Engineer: What surface of the target does this nanobody cover?

Analyst: It covers a strand and a neighbouring helix on small ribosomal subunit protein uS5 from Candidatus Berkelbacteria, where small hydrophobic side chains lie among charged ones. All structures and outcomes here are computed, so better and worse reflect predictions, with no affinity measured.

Engineer: Here is the target: MKEVSRRQEKEYEERVIEINRVSRTVKGGRRIRFRALVVVGDRKGKVGLGVGKSTEVANSIAKATSQAKKRMVKIPISKEGSVLHDVKATYGATTVMMKPAKEGASVIAGGTVRAVVEALGLKNVVAKSIGSTNKINNAKAAILALGKTVAAANRAE

And the starting nanobody, numbered sequentially along its chain: EVQLQASGGGFVQPGGSLRLSCAASGATDGVSLSGWFRQAPGKEREFVSAIYTRSRNAHYYADSVKGRFTISRDNSKNTVYLQMNSLRAEDTATYYCAWLPRAGYGVYILYWGQGTQVTVSS

Computed backbone of the complex, before any changes:
């Protein structure tokens, strides 16, 4: 018998970064929908980001979570629990910069970028977000920036 | 930090009833949602019912279960219940409870229970 463990405790953290109420004008009136931004990570180098929409808050979260799990990427983590080197990436009007930090420095980042790097498992990093405060763009820029460290790992860094 | 134990599933004939329980331990302040989802084999997890604390404990139901299922919560036991009446074959699924406590910086962490099987069979 194959073990099918779906225990959410300790395998993946699912962090809801934002829930927005949105209105749509359709035939017959206005419809209320919710949009959820979720980051999923294993704190061991895997992280994914998802956006879900639904007429129910709980369902928008579930859809975002499912999307995040299908789009996980693996990012190298240094011995110090940080990024391997300085990175910068832009998504839309948002630029995210990250720099390695020594053991004990902790995570120094704004809320959205912080949620991403903590779900990934970084323990020591300095990150800054410049430009738009749009949380989806901030999260996506953070993922893009983290992705740039993959080449360093491949070069046996 | 939050552990969820769901129970109360089983086998039942169409038209029957079951009551699911989900007890939370380690729950934190600021729980915005507690509720139930279900997942049939080969299908995506779907919403069943929830209590939204920030909306004066509003109770919500998916259209497919409205009038047959009732959600309730016992704050003293930190437990949410789903009373399922008039069960149908299409209600067969693994039922998962979900809790959404606040985790700081305006972020919430979503916790899922292990799931409890409900099988409605003639």
């Amino acid at each position: 018998m194959k073990e099918v463990s779906r225990r959410q405790e300790k395998e993946y953290e699912e962090r809801v970064i934002e829930i927005n109420r949105v209105s749509r004008t359709v035939k017959g009136g206005r419809r209320i929908r919710f949009r959820a931004l979720v980051v999923v990570g294993d704190r061991k180098g895997k992280v994914g980001l998802g956006v879900g929409k639904s007429t129910e808050v709980a369902n928008s979260i579930a859809k975002a979570t499912s999307q995040a799990k299908k789009r996980m990427v693996k990012i190298p983590i240094s011995k110090e629990g940080s990024v391997l080197h300085d990175v910068k990436a832009t998504y839309g009007a948002t630029t995210v910069m990250m720099k390695p930090a020594k053991e004990g420095a902790s995570v120094i980042a704004g809320g959205t970028v912080r949620a991403v790097v903590e779900a990934l498992g970084l323990k020591n990093v300095v990150a800054k977000s410049i430009g738009s405060t749009n949380k989806i763009n901030n999260a996506k820029a953070a993922i893009l920036a983290l992705g740039k460290t993959v080449a360093a790992a491949n070069r046996a860094e | 930090e939050v552990q969820l134990q769901a129970s109360g599933g089983g086998f039942v004939q169409p038209g029957g009833s079951l009551r699911l329980s989900c007890a939370a331990s380690g729950a934190t302040d600021g729980v915005s949602l507690s509720g139930w989802f279900r997942q049939a084999p080969g299908k995506e997890r779907e919403f069943v019912s929830a209590i939204y604390t920030r909306s004066r404990n509003a109770h919500y139901y998916a259209d497919s279960v409205k009038g047959r299922f009732t959600i309730s919560r016992d704050n003293s036991k930190n437990t949410v219940y789903l009373q399922m009446n008039s069960l149908r074959a299409e209600d067969t699924a693994t039922y998962y409870c979900a809790w959404l406590p606040r985790a700081g910086y305006g972020v919430y962490i979503l916790y899922w229970g292990q799931g409890t099987q409900v099988t409605v069979s003639s």

The first round puts proline in place of Tyr52 in the binder's CDR2 and methionine in place of Gly106 in CDR3. What happens?

Analyst: Predicted binding is much weaker. Tyr52 lay against target Val57 and Ala58 and hydrogen-bonded to the Ala58 backbone, while Gly106 grazed target Ile17. The variant has no reliable placement, and neither mutation can be blamed alone. The starting design remains the template, meaning the best design so far.

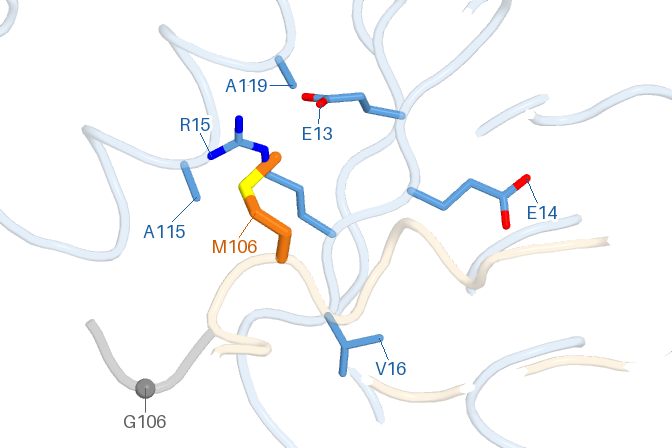
Methionine in place of Gly106, overlaid on the earlier pose near target Glu14, Arg15 and Val16, with the old residue gray, the new orange and the target blue. The close-ups each come from a single predicted structure, whose polar contacts are dashed; the text follows the consensus of the predictions, so the two can differ.

Engineer: What about aspartate in place of Ala103, in CDR3?

Analyst: Predicted binding is greatly reduced. Ala103 had no lasting contact with the target, so the contacts don't explain why the binding arrangement becomes uncertain.

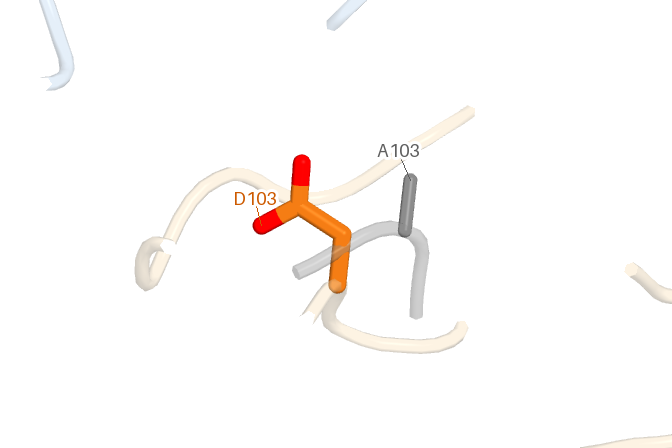
Aspartate in place of Ala103, with no target residue close enough to draw.

Engineer: And valine in place of Leu33, in CDR1?

Analyst: That variant is predicted to bind far more weakly. Leucine rested on target Ala58, and with valine no dependable complex emerges. The shorter side chain may fail to reach the helix.

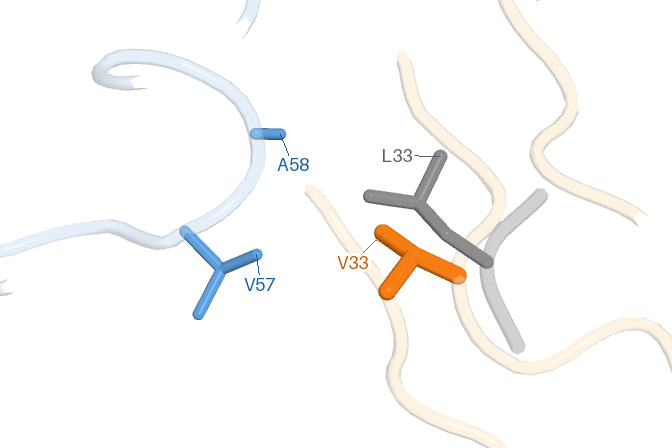
Valine in place of Leu33, beside target Val57 and Ala58.

Engineer: How does proline in place of Gly104, in CDR3, fare?

Analyst: Predicted binding is improved, and Pro104 joins the template. Neither residue touches the target consistently. Proline restricts the backbone, so it may steady a useful loop shape.

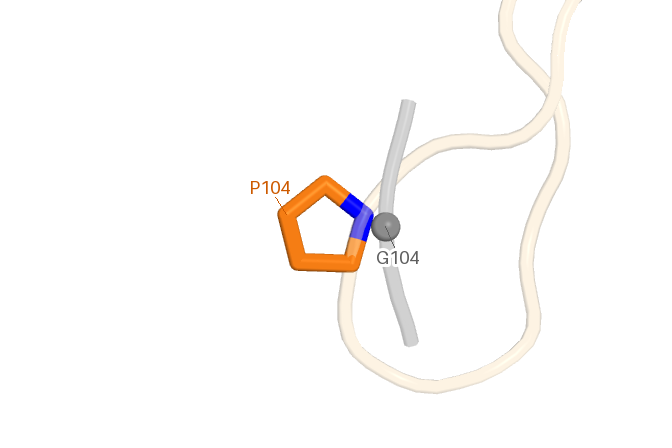
Proline in place of Gly104, with no target residue close enough to draw.

Engineer: What does asparagine in place of Leu33 do?

Analyst: It is expected to reduce affinity sharply. Leucine covered target Ala58, whereas this variant cannot be placed with confidence. Asparagine is similar in size but polar, so this and the valine result suggest that both reach and hydrophobicity matter.

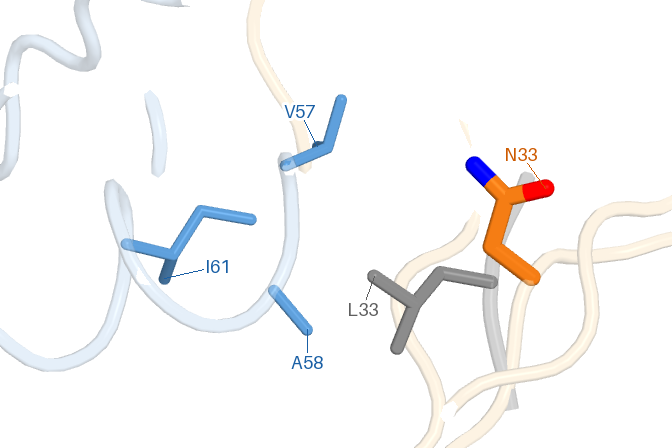
Asparagine in place of Leu33, overlaid on the earlier pose near target Val57, Ala58 and Ile61.

Engineer: Suppose we have glycine in place of Ser55 in CDR2, with threonine in place of Val107 in CDR3?

Analyst: Predicted binding is stronger, and both mutations are carried forward. Position 55 has no stable contact either way. Val107 only brushed target Val16, Ile17 and Ala115, but threonine, similarly shaped and bearing a hydroxyl, hydrogen-bonds to target Arg15 and nestles against it and Ile17. Binder Ile109 also gains contact with Arg15, and binder Gln114 with target Arg6. This round alone cannot divide the credit.

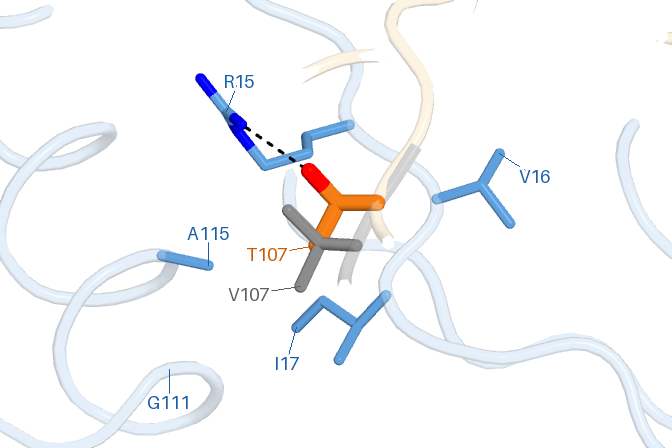
Threonine in place of Val107, near target Arg15, Val16 and Ile17.

Engineer: And isoleucine in place of Tyr108, in CDR3?

Analyst: Predicted binding is far weaker. Tyr108 made a backbone-to-backbone hydrogen bond with target Val16, and the variant finds no convincing position. Isoleucine has the same backbone groups, so perhaps the ring supports the loop shape that presents them.

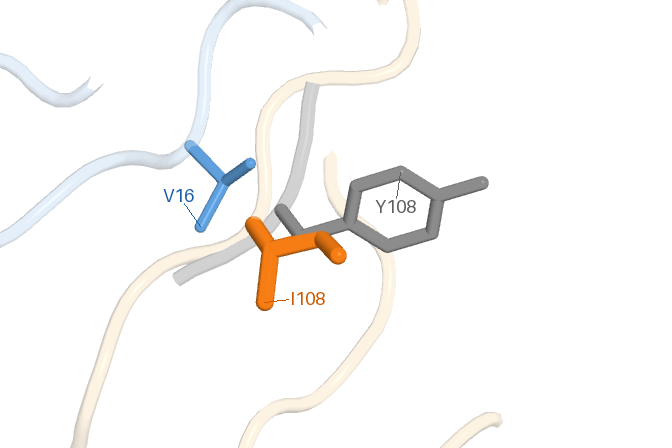
Isoleucine in place of Tyr108, beside target Val16.

Engineer: What comes of arginine in place of Leu110, also in CDR3?

Analyst: Predicted binding is much reduced. Arginine keeps leucine's backbone hydrogen bond to target Glu14 and adds packing and a salt bridge there. However, binder Tyr52 loses its hydrogen bonds to target Glu56 and Ala58 and its packing against Val57. The new charge pair may come at the expense of fit elsewhere.

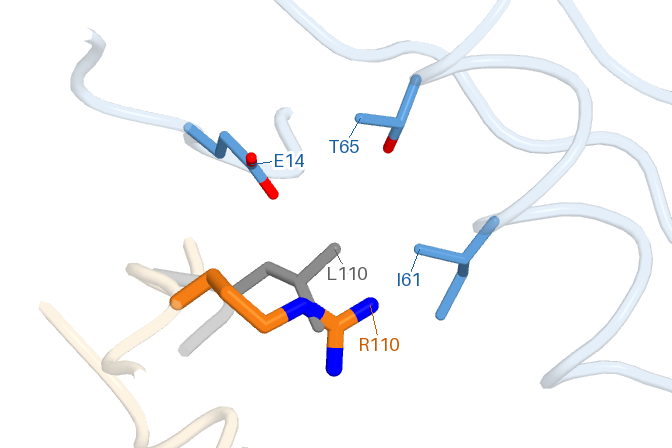
Arginine in place of Leu110, near target Glu14, Ile61 and Thr65.

Engineer: How about arginine in place of Tyr52?

Analyst: The nanobody is predicted to bind much more weakly. Tyrosine lay against target Glu56 and Val57, hydrogen-bonding to Glu56 and the backbone of Val57 and Ala58. Arginine holds none of these contacts and the binder shifts, parting its Leu33 from target Ala58 and its Gln114 from target Arg6. A flexible, charged chain seems a poor substitute for the ring.

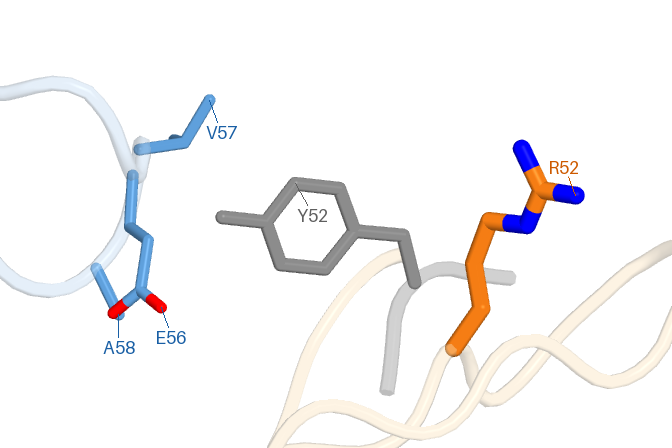
Arginine in place of Tyr52, near target Glu56, Val57 and Ala58.

Engineer: And aspartate in place of Tyr52?

Analyst: Predicted binding is reduced, though less severely. The tyrosine's contacts disappear, as does that of binder Gln114 with target Arg6. Since both charges do worse, losing tyrosine is a likelier cause than repulsion by target Glu56 alone.

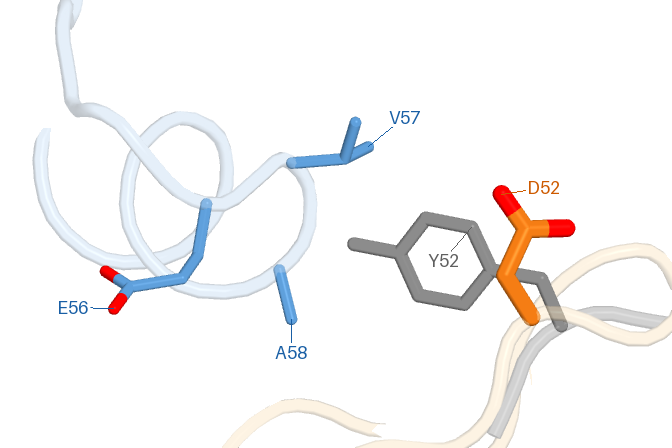
Aspartate in place of Tyr52, near target Glu56, Val57 and Ala58.

Engineer: What happens with valine in place of Thr107, restoring the original residue?

Analyst: Predicted binding is far weaker. Threonine engaged target Arg15 and Ile17, and with valine the complex is no longer well defined. Gly55 is still present, so this isolates Thr107 as important in this template, probably through its hydroxyl's hydrogen bond to Arg15.

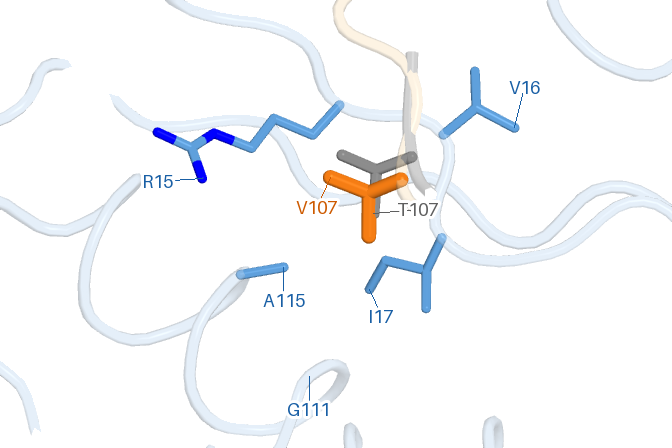
Valine in place of Thr107, near target Arg15, Val16 and Ile17.

Engineer: And glycine in place of Tyr105, in CDR3?

Analyst: This is expected to reduce affinity greatly. The ring lay against target Gly111 and Arg114, which glycine has no side chain to cover. Binder Leu33 gains contact with target Val57, while binder Gln114 leaves target Arg6.

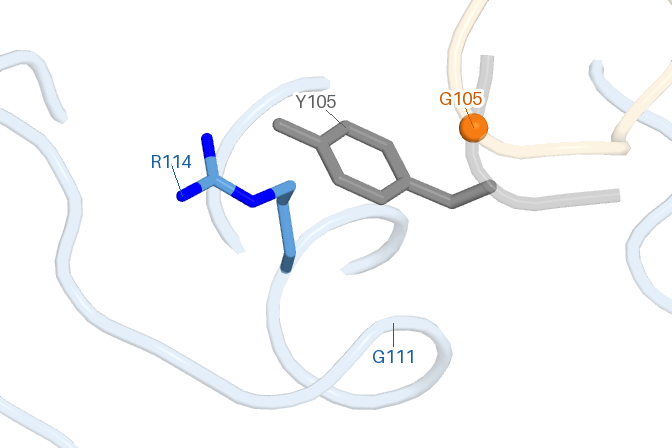
Glycine in place of Tyr105, near target Gly111 and Arg114.

Engineer: What does glycine in place of Arg54, in CDR2, do?

Analyst: The design is predicted to bind more tightly and becomes the template. Neither residue has a persistent target contact. Binder Tyr52 even loses its hydrogen bond to target Glu56, and binder Gln114 its contact with target Arg6, so the contacts leave this gain unexplained.

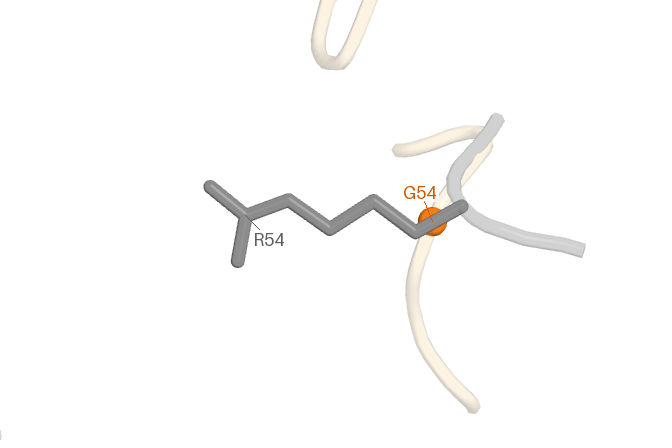
Glycine in place of Arg54, with no target residue close enough to draw.

Engineer: On that template, what about asparagine in place of Tyr52?

Analyst: Predicted binding is much weaker. Here neither tyrosine nor asparagine touches the target steadily, so direct contacts offer no explanation. The ring may help shape the binder's own surface, which would fit every replacement tried there.

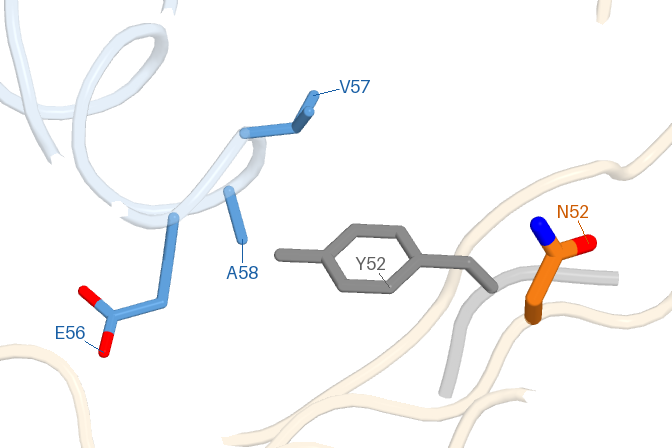
Asparagine in place of Tyr52, near target Glu56, Val57 and Ala58.

Engineer: And phenylalanine in place of Leu100, in CDR3?

Analyst: Predicted binding is sharply reduced. Leucine only skimmed target Val16 and Ile61. Phenylalanine presses on Ile61, but target Arg15 loses both its hydrogen bond with binder Thr107 and its packing with binder Ile109. The added bulk may nudge CDR3 out of position.

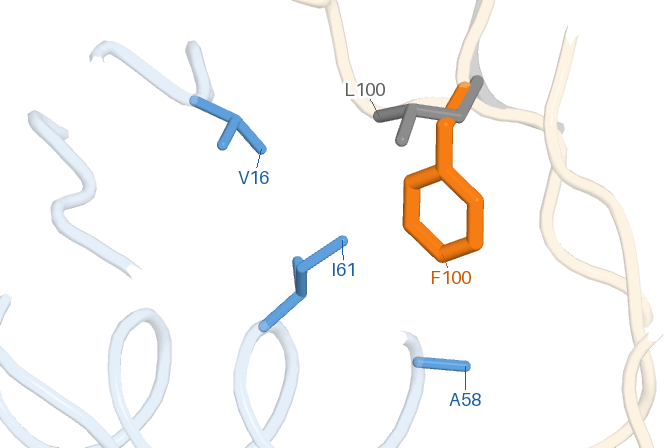
Phenylalanine in place of Leu100, near target Val16, Ala58 and Ile61.

Engineer: How does valine in place of Ala103 fare alongside threonine in place of Ile109, both in CDR3?

Analyst: The pair is expected to reduce affinity substantially. Ala103 lightly touched target Arg15 and Ile109 rested against it, while the variant has no trustworthy placement. Extra bulk at 103 or lost hydrophobic surface at 109 could be responsible.

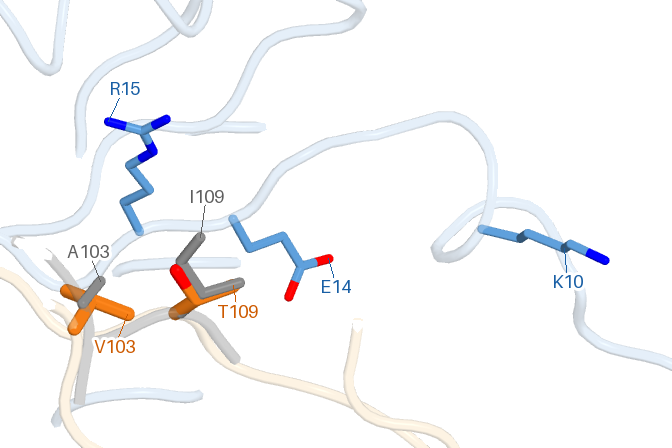
Valine in place of Ala103 and threonine in place of Ile109, near target Lys10, Glu14 and Arg15.

Engineer: What about methionine in place of Leu33 with aspartate in place of Tyr105?

Analyst: Predicted binding is far weaker. Methionine keeps leucine's contact with target Ala58 but not Val57, and aspartate loses the tyrosine's hold on target Gly111 and Arg114. The earlier glycine result makes position 105 a plausible cause, but methionine's own effect is unknown.

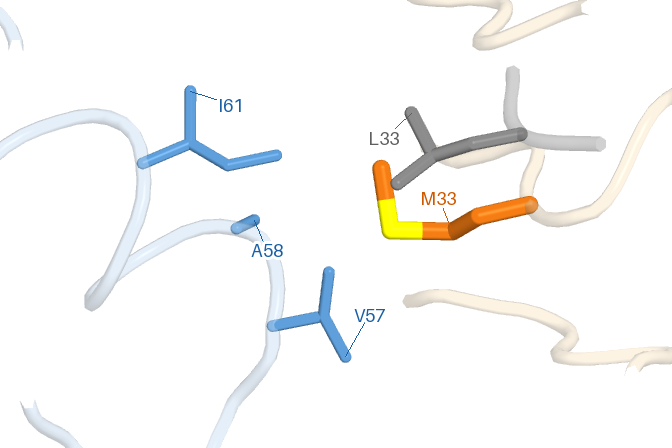
Methionine in place of Leu33, near target Val57, Ala58 and Ile61.

Engineer: Which design is best overall?

Analyst: It has glycine in place of both Arg54 and Ser55, proline in place of Gly104 and threonine in place of Val107. It is predicted to bind far more tightly than the start, with a confidently modelled interface.

Its sequence is: EVQLQASGGGFVQPGGSLRLSCAASGATDGVSLSGWFRQAPGKEREFVSAIYTGGRNAHYYADSVKGRFTISRDNSKNTVYLQMNSLRAEDTATYYCAWLPRAPYGTYILYWGQGTQVTVSS

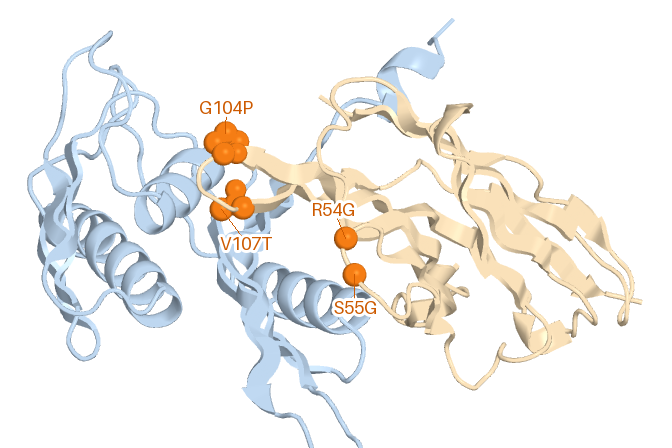
The whole final complex, with the target pale blue, the binder pale orange and the side chains that differ from the start as orange spheres.

Engineer: So what does this target want from a binder?

Analyst: The predictions favor a CDR3 that pairs with the target's strand, the backbones of binder Tyr108 and Leu110 bonding to Val16 and Glu14 respectively. Target Arg15 is met by a small hydroxyl-bearing side chain at 107 and hydrophobic Ile109. On the helices, they favor leucine at 33 against target Val57 and Ala58, and an aromatic ring at 105 over target Gly111 and Arg114.

The binder's framework adds contacts that no round tests. Phe37, Phe47 and Tyr60 cover the region around target Glu56 and Ala58, Glu44 forms a salt bridge with target Lys70, and Trp112 hydrogen-bonds to target Glu14.

The predictions also favor binder Tyr52, Gly54 and Pro104, although none ends with a steady contact. They disfavor shorter or polar residues at 33, removing the rings at 52, 105 or 108, extra bulk at 100, aspartate at 103 and arginine at 110, even where the mutation adds a contact of its own.